Our starting design is an 87-residue minibinder that lays its first two helices against a response regulator from Desulfocurvibacter africanus, a protein with a CheY-like receiver domain and a winged-helix DNA-binding domain. Every structure here is predicted, and every binding outcome is inferred from those predictions rather than measured.

The target sequence: MSDKPVCFVIEDEPIYVAIITEVLEKMNYQTVAAHSEKEAMSLLPRIDPALIVVDMHLHGRPRGLEIIRIIRGRSKRLGSVPIIGVSAADLCDLRPAGGNAEMNAFVSKLHLVQGLAEAVQKVA

The starting binder: SRLALLASFFKRFAKSLGEGEVKLSAKQLKRVFRVFFGDGDDELSRKILRIVERKDAERKLRRLLQAIYKGEDEETIEEIVRRLAEQ

The two are predicted to dock like this:
Amino acid sequence: MSDKPVCFVIEDEPIYVAIITEVLEKMNYQTVAAHSEKEAMSLLPRIDPALIVVDMHLHGRPRGLEIIRIIRGRSKRLGSVPIIGVSAADLCDLRPAGGNAEMNAFVSKLHLVQGLAEAVQKVA
Amino acid sequence: SRLALLASFFKRFAKSLGEGEVKLSAKQLKRVFRVFFGDGDDELSRKILRIVERKDAERKLRRLLQAIYKGEDEETIEEIVRRLAEQ
């Protein structure tokens, strides 16, 4: 039985799942990964995540914000869990005007190793 | 270290695929090295990024990856990086 906090990773590309997992496990998280929105919704009721990492695009579609909103609406606990959004490197202006209060930090995939580590330390 | 993290990543990723080694395209291989070293400000990161930008990057990165899979220590891997960056 592990007492490590769980990070829920929602990312369709296996190589990015592996990179995110490596960073988080070195920071003493255990990870549970979903490779699609459907898998994420199936797994979510079975886990109690302390942190969530969401790719802003899944299968080339900008589903991340809606997924975050669905997660936040599931319970009081999920309403306050730190959520970090990740996105392709060249899209540094993806954050919507007026702020996206649903996510706690945003990380470019270009700086994923250092940037994700820094974001986790800031929000968790 | 970034090198130790990269080594751990490749071993874990290969295990998750049920293979002894990860089969990455040249583009994917360059992307992994850019992600692990792209914002590093140390000499090793600079040398690796120099290798990534070479015409023969794929060959050099695969040789480096082979050393990682063989379990070479960090000093040996750093020397391999140094020599590959000079070529």
């Amino acid at each position: 039985m592990s007492d490590k906090p769980v990070c829920f990773v929602i990312e369709d590309e296996p190589i990015y799942v592996a990179i995110i997992t490596e960073v988080l496990e070195k920071m003493n998280y255990q990870t549970v990964a979903a490779h699609s929105e459907k898998e994420a919704m199936s797994l979510l009721p079975r886990i109690d995540p302390a942190l969530i990492v969401v790719d802003m695009h899944l299968h080339g579609r900008p589903r991340g914000l809606e997924i975050i909103r669905i997660i936040r609406g599931r319970s009081k606990r999920l309403g306050s869990v730190p959520i970090i959004g990740v996105s392709a490197a060249d899209l540094c202006d993806l954050r919507p005007a007026g702020g996206n209060a649903e996510m706690n930090a945003f990380v470019s995939k270009l700086h994923l190793v250092q940037g994700l580590a820094e974001a986790v330390q800031k929000v968790a | 270290s970034r090198l130790a993290l990269l080594a751990s990543f490749f071993k874990r990723f290969a295990k998750s695929l049920g293979e002894g080694e990860v089969k990455l395209s040249a583009k994917q291989l360059k992307r992994v090295f850019r992600v692990f070293f792209g914002d590093g400000d140390d000499e090793l990161s600079r040398k690796i990024l120099r290798i990534v930008e070479r015409k023969d990057a794929e060959r050099k990165l695969r040789r480096l990856l082979q050393a990682i899979y063989k379990g070479e220590d960090e000093e040996t891997i750093e020397e391999i990086v140094r020599r590959l960056a000079e070529q």

On binder helix 1, Phe9 and Phe13 cover the target's Ala18, while Leu5, Ser8 and Arg12 face a charged patch of target Glu22, Glu25 and Lys26. The binder's loop residue Leu24 joins Arg31, Val32, Val35 and Phe36 of helix 2 against target Ile15, Tyr16, Ile19 and Val113. Each binder mutant is built on the running best and compared with it.

We begin with Arg31Asp, which leaves predicted affinity about the same. Either side chain rests against target Tyr16, and bringing a negative charge near target Glu13 has no evident net cost. We keep the starting design.

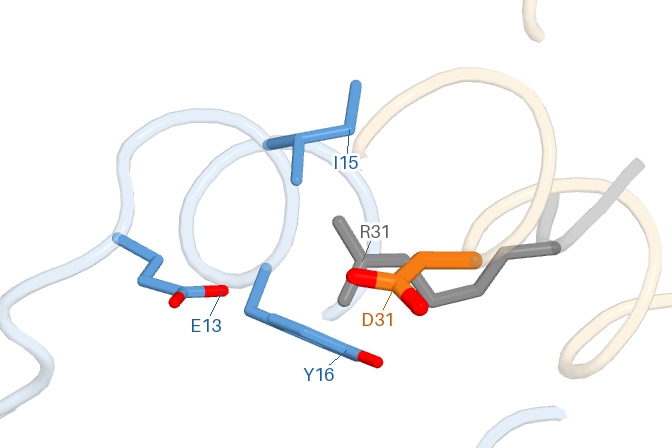
Arg31Asp beside target Glu13, Ile15 and Tyr16, with the old side chain gray, the new one orange and target residues blue. In every panel, a dashed line is a polar contact in that particular model; some don't hold up in repeat predictions, and the text doesn't count them.

Ser8His is expected to hurt. Serine hydrogen-bonds to target Glu22, and the bulkier ring may fit poorly there, but this mutant cannot be placed reliably enough to tell.

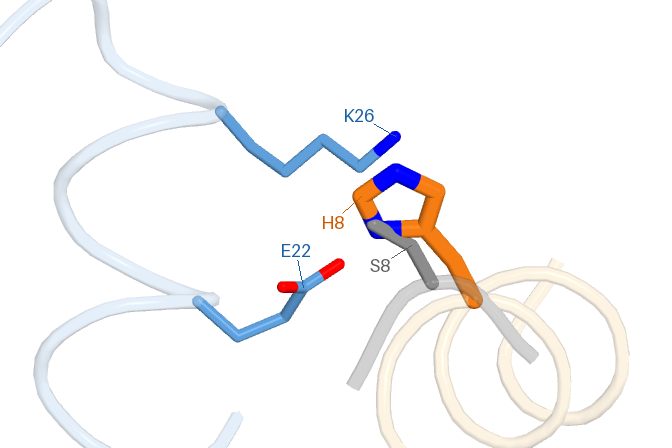
Ser8His near target Glu22 and Lys26.

With Leu24Ile/Val35Glu, predicted affinity falls sharply. The original residues touch target Ile15 and Ile19, respectively, and the mutant's docking is uncertain. Burying a charge against isoleucine is a plausible cost, though the reshaped loop residue could also contribute.

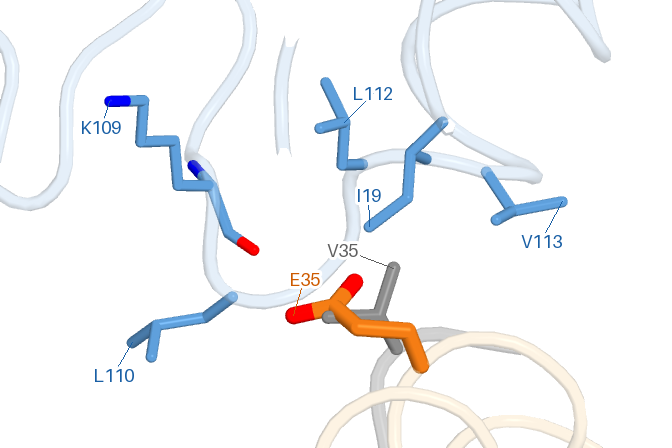
Val35Glu near target Ile19, Leu112 and Val113.

Val35Ala is expected to help, and becomes the running best. Alanine still touches target Ile19, and its backbone now hydrogen-bonds to that of target Val113. A smaller side chain probably lets the two main chains approach.

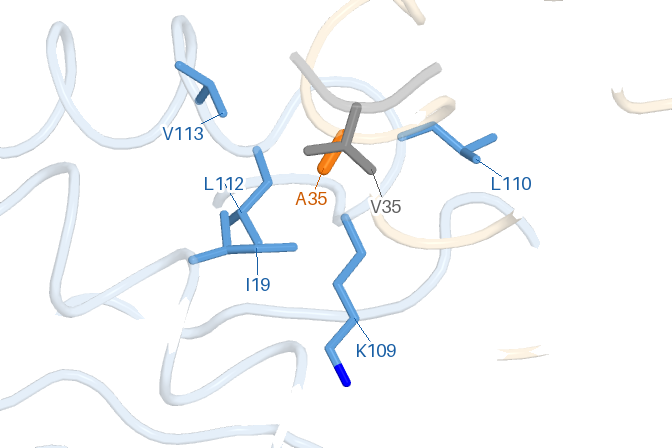
Val35Ala near target Ile19, Leu112 and Val113.

With Leu17Gln/Arg31Asp, predicted affinity rises sharply, and both substitutions carry forward. Binder position 17, on helix 1, has no stable target contact either way. Arg31, which in this background forms a salt bridge with target Glu13, gives way to an aspartate that hydrogen-bonds to target Tyr16 despite the like charge nearby. Since Arg31Asp alone was neutral earlier, we cannot apportion the credit.

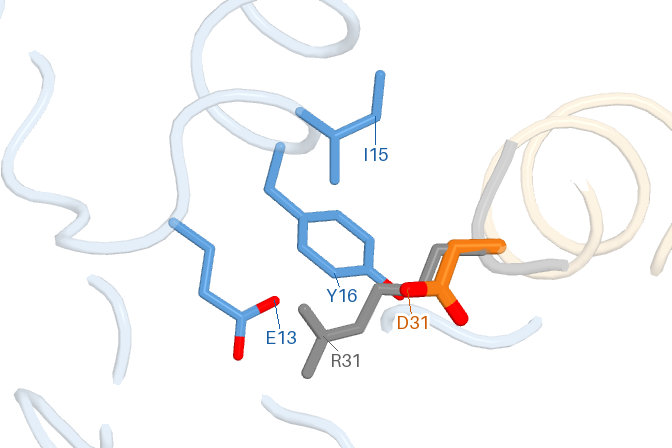
Arg31Asp beside target Glu13, Ile15 and Tyr16.

Arg2Glu/Gln28Leu is expected to hurt. Binder position 2 loses its hydrogen bond to target Gln114, and position 28, on helix 2, shifts from target Ile15 to Tyr16. Helix 1 also sheds contacts with target Glu22 and Lys26, which may outweigh new packing elsewhere.

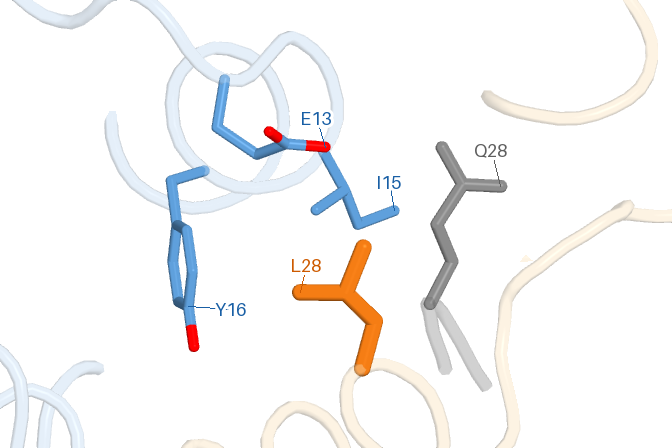
Gln28Leu near target Glu13, Ile15 and Tyr16.

Asp39Glu makes little difference to predicted affinity and is set aside. The loop aspartate lies against target His111 and Gln114, whereas glutamate only grazes them, suggesting these contacts contribute little.

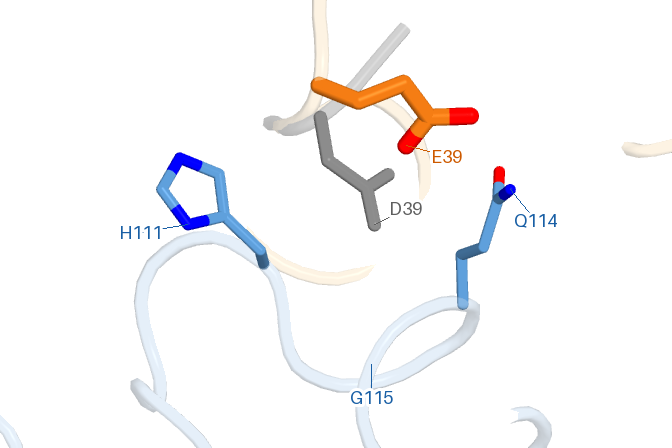
Asp39Glu beside target His111, Gln114 and Gly115.

For Phe9Glu/Arg12Lys, predicted affinity falls steeply. Phe9 had covered target Ala18, Ile19 and Glu22, while Arg12 formed salt bridges with target Glu22 and Glu25. No dependable arrangement emerges for the mutant, but a carboxylate seems ill suited to a surface both greasy and acidic.

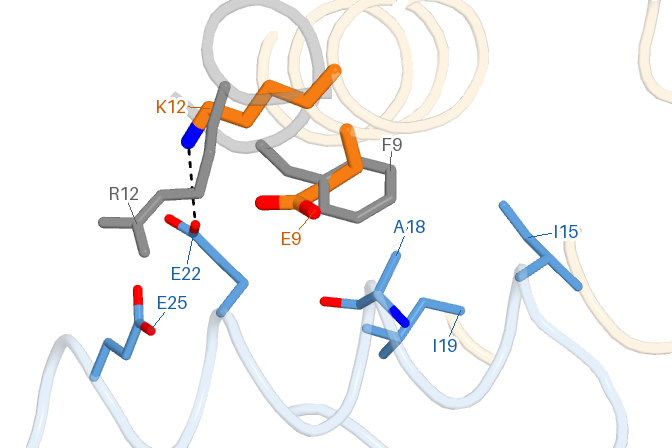
Phe9Glu/Arg12Lys facing target Ala18, Ile19, Glu22 and Glu25.

Phe13Tyr/Gly38Gln is expected to help, giving a new running best. Tyrosine keeps the ring's contacts with target Ile15 and Ala18. In the loop, glutamine leans on target His111, where glycine had made a backbone hydrogen bond. The binder's Arg34 now meets target Leu110, and Arg34 and Ala35 gain backbone hydrogen bonds to target His111 and Leu112, respectively. That extended pairing may explain the gain, whichever substitution brings it about.

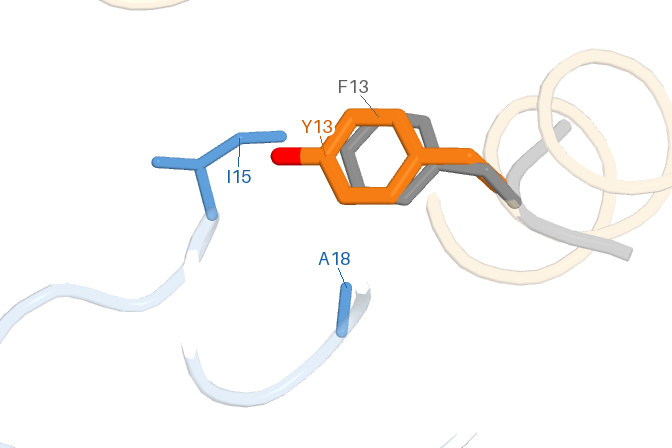
Phe13Tyr against target Ile15 and Ala18.

Phe9Ala/Lys23Ile leaves predicted affinity essentially level, so we do not keep it. Alanine retains target Ile19 and Glu22 but loses Ile15 and Ala18, while binder loop position 23 has no lasting contact either way. New contacts from the binder's Arg2 and Leu5 to target Val113 may compensate.

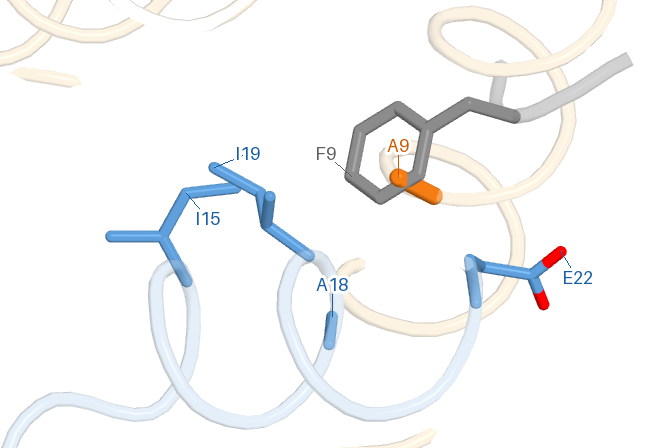
Phe9Ala facing target Ile15, Ala18, Ile19 and Glu22.

Arg34Leu is expected to hurt badly. Leucine scarcely reaches target Leu110, the backbone bond to target His111 disappears, and the binder's Asp31 lets go of target Tyr16. Arginine's long side chain may help seat helix 2 in a way that leucine, though hydrophobic, cannot.

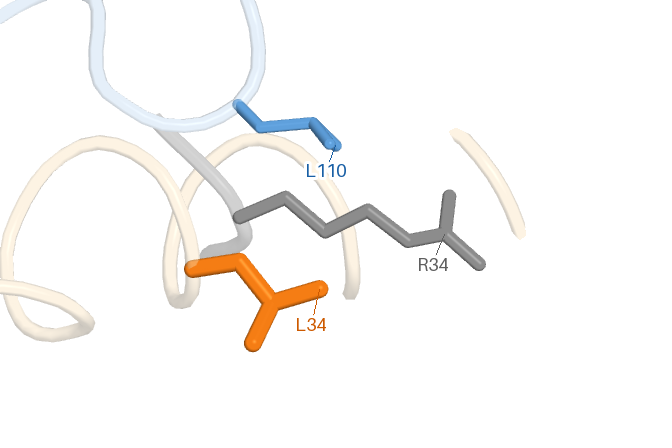
Arg34Leu beside target Leu110.

With Ser8Arg/Lys11Arg, predicted affinity falls. Ser8 by now only brushes target Glu22. Arginine forms a salt bridge there but also approaches the positive target Lys26, which may offset the benefit. Binder position 11 makes no persistent contact, though its share cannot be excluded.

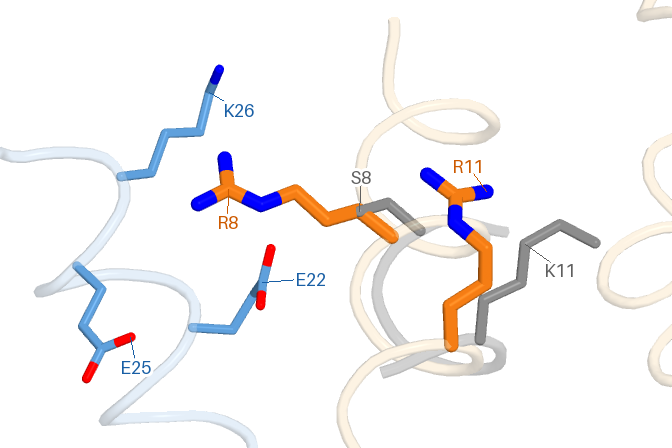
Ser8Arg/Lys11Arg near target Glu22, Glu25 and Lys26.

Phe9Ala alone leaves predicted affinity about where it was, and Phe9 stays. Again the position loses target Ile15 and Ala18 while the start of helix 1 picks up target Val113. For all its contacts, the ring appears dispensable.

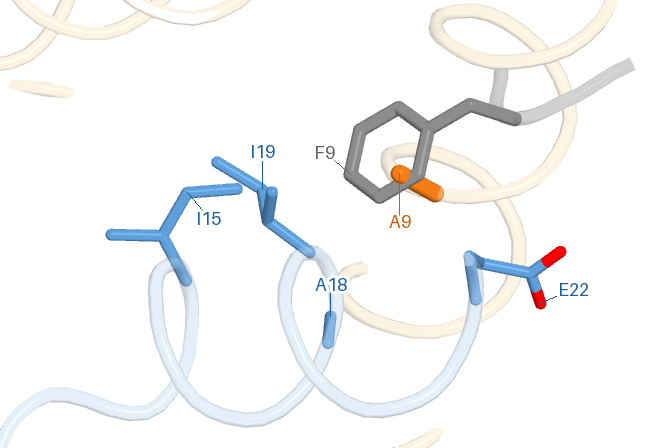
Phe9Ala beside target Ile15, Ala18, Ile19 and Glu22.

Ser8Arg/Gln66Asn is expected to hurt greatly. Arginine again bridges to target Glu22, but the binder's Leu5 leaves target Lys26, and Arg34 loses target Leu110 and His111. Binder position 66, on helix 4, has no regular target partner. The substitutions are not separated, but a new salt bridge evidently guarantees nothing.

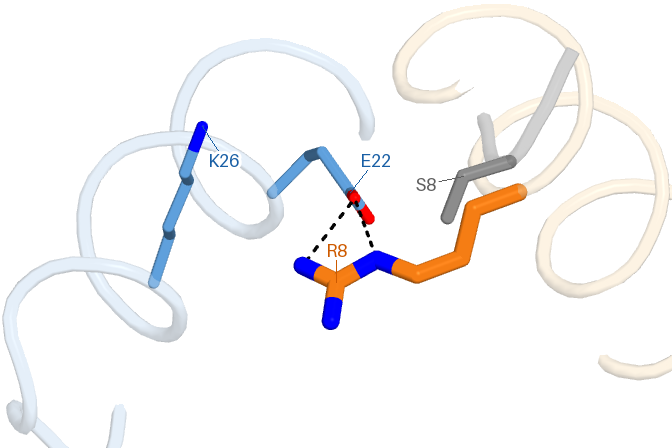
Ser8Arg near target Glu22 and Lys26.

With Leu24Thr, predicted affinity falls a long way. The shorter, more polar threonine hardly reaches target Ile15, and the backbone bond between binder Arg34 and target His111 goes too. Leucine probably serves as a hydrophobic anchor.

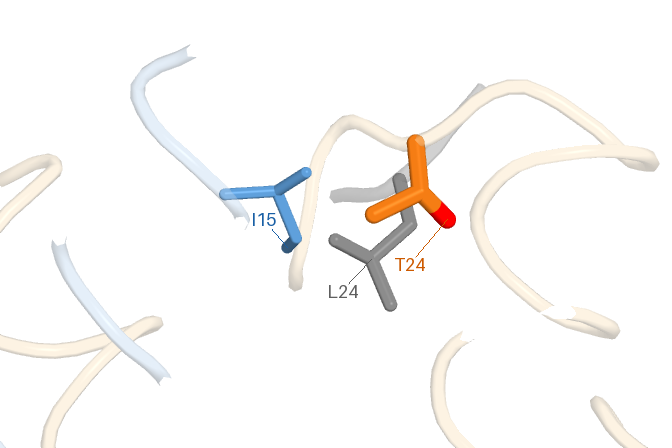
Leu24Thr beside target Ile15.

Phe10Leu is expected to hurt. Neither residue holds a contact with the target, yet binder Ala35 loses target Ile19 and Arg34 loses its bond to target His111. The effect looks indirect, perhaps because this helix 1 ring supports the binder's own fold.

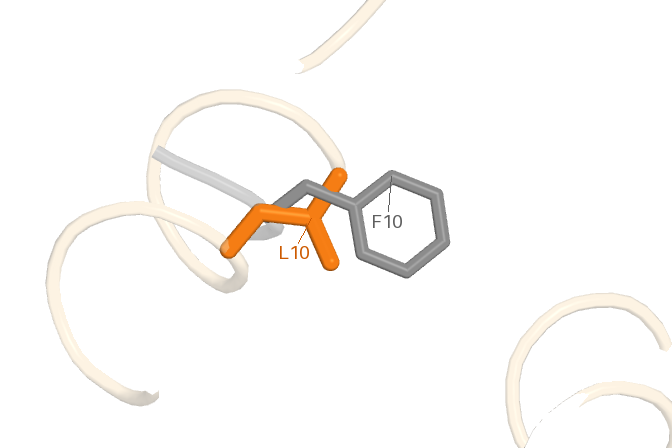
Phe10Leu, with no target residue near enough to draw.

Arg2Ala has no appreciable effect on predicted affinity, and the running best stands. Arginine now only skims target Gln114, so alanine seems to give up little by losing that touch.

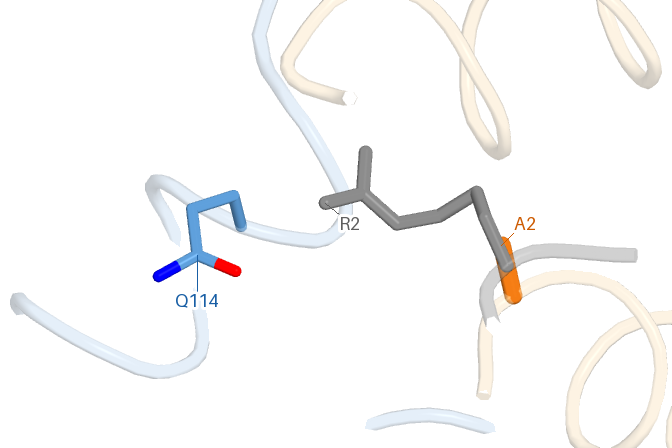
Arg2Ala near target Gln114.

For Phe36Trp/Gln38Glu, predicted affinity falls sharply. Tryptophan keeps target Ile19 and Val113 and adds Glu22, while glutamate stays against target His111. However, binder Arg34 and Ala35 lose their backbone bonds to target His111 and Leu112. The larger ring may wedge the chains apart, though the new charge could also be responsible.

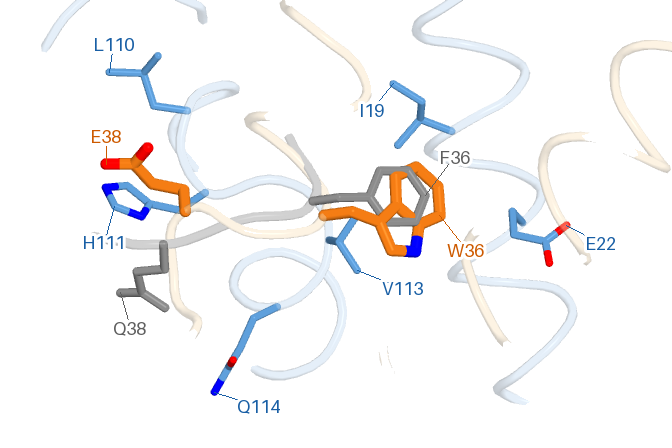
Phe36Trp/Gln38Glu among target Ile19, Glu22, His111 and Val113.

Leu5Glu/Gln38Ser is expected to hurt severely. Glutamate replaces packing against target Lys26 with a salt bridge, and serine adds hydrogen bonds to target Leu110 and His111. Meanwhile, binder Arg12 loses its bridge to target Glu25, and Arg34 slips off target Leu110. The new polar contacts may not repay the lost packing and the cost of shedding water.

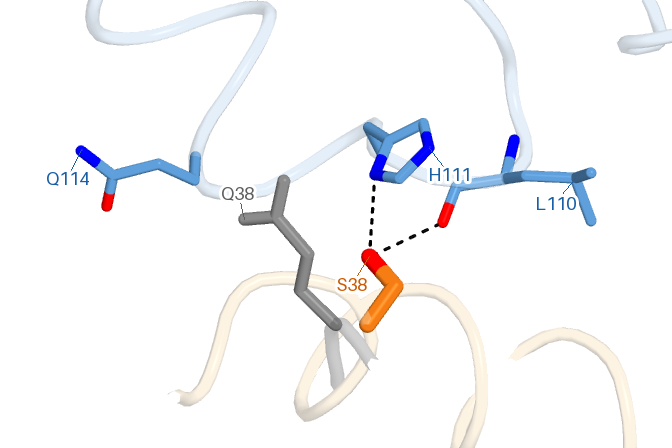
Gln38Ser beside target Leu110, His111 and Gln114.

The best design overall therefore carries Phe13Tyr/Leu17Gln/Arg31Asp/Val35Ala/Gly38Gln. Its predicted affinity is far above the starting design's, and its interface is modelled with confidence.

Its sequence: SRLALLASFFKRYAKSQGEGEVKLSAKQLKDVFRAFFQDGDDELSRKILRIVERKDAERKLRRLLQAIYKGEDEETIEEIVRRLAEQ

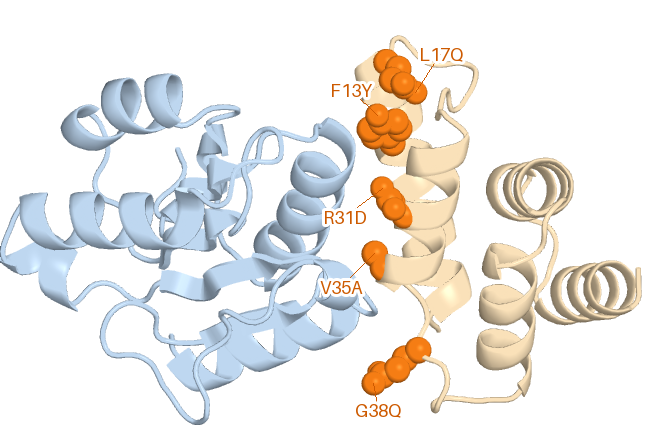
The final complex, with the target pale blue, the binder pale orange and side chains that differ from the start as orange spheres.

So what does this target want? The predictions favor hydrophobic cover for target Ile15, Ala18, Ile19 and Val113, supplied by the binder's Leu24, Val32 and Phe36, an aromatic ring at position 13, and either phenylalanine or alanine at 9. They also favor backbone pairing with the target from His111 to Val113, with a small alanine at binder position 35 and a long arginine at 34.

Around that core, the favored binder sets Arg12 against target Glu22 and Glu25, Leu5 against target Lys26, Asp31 against target Tyr16 and Gln38 against target His111, though their individual benefits are not established. It keeps a small serine at 8 and, away from direct contact, Phe10 and Gln17.

The predictions argue against threonine at binder position 24 and leucine at 34 or 10. Less certainly, since most of this evidence comes from paired substitutions, they disfavor acids at 5, 9 or 35 and extra bulk at 8 or 36. Above all, they favor preserving the close fit of helix 2 over adding polar contacts at its edges.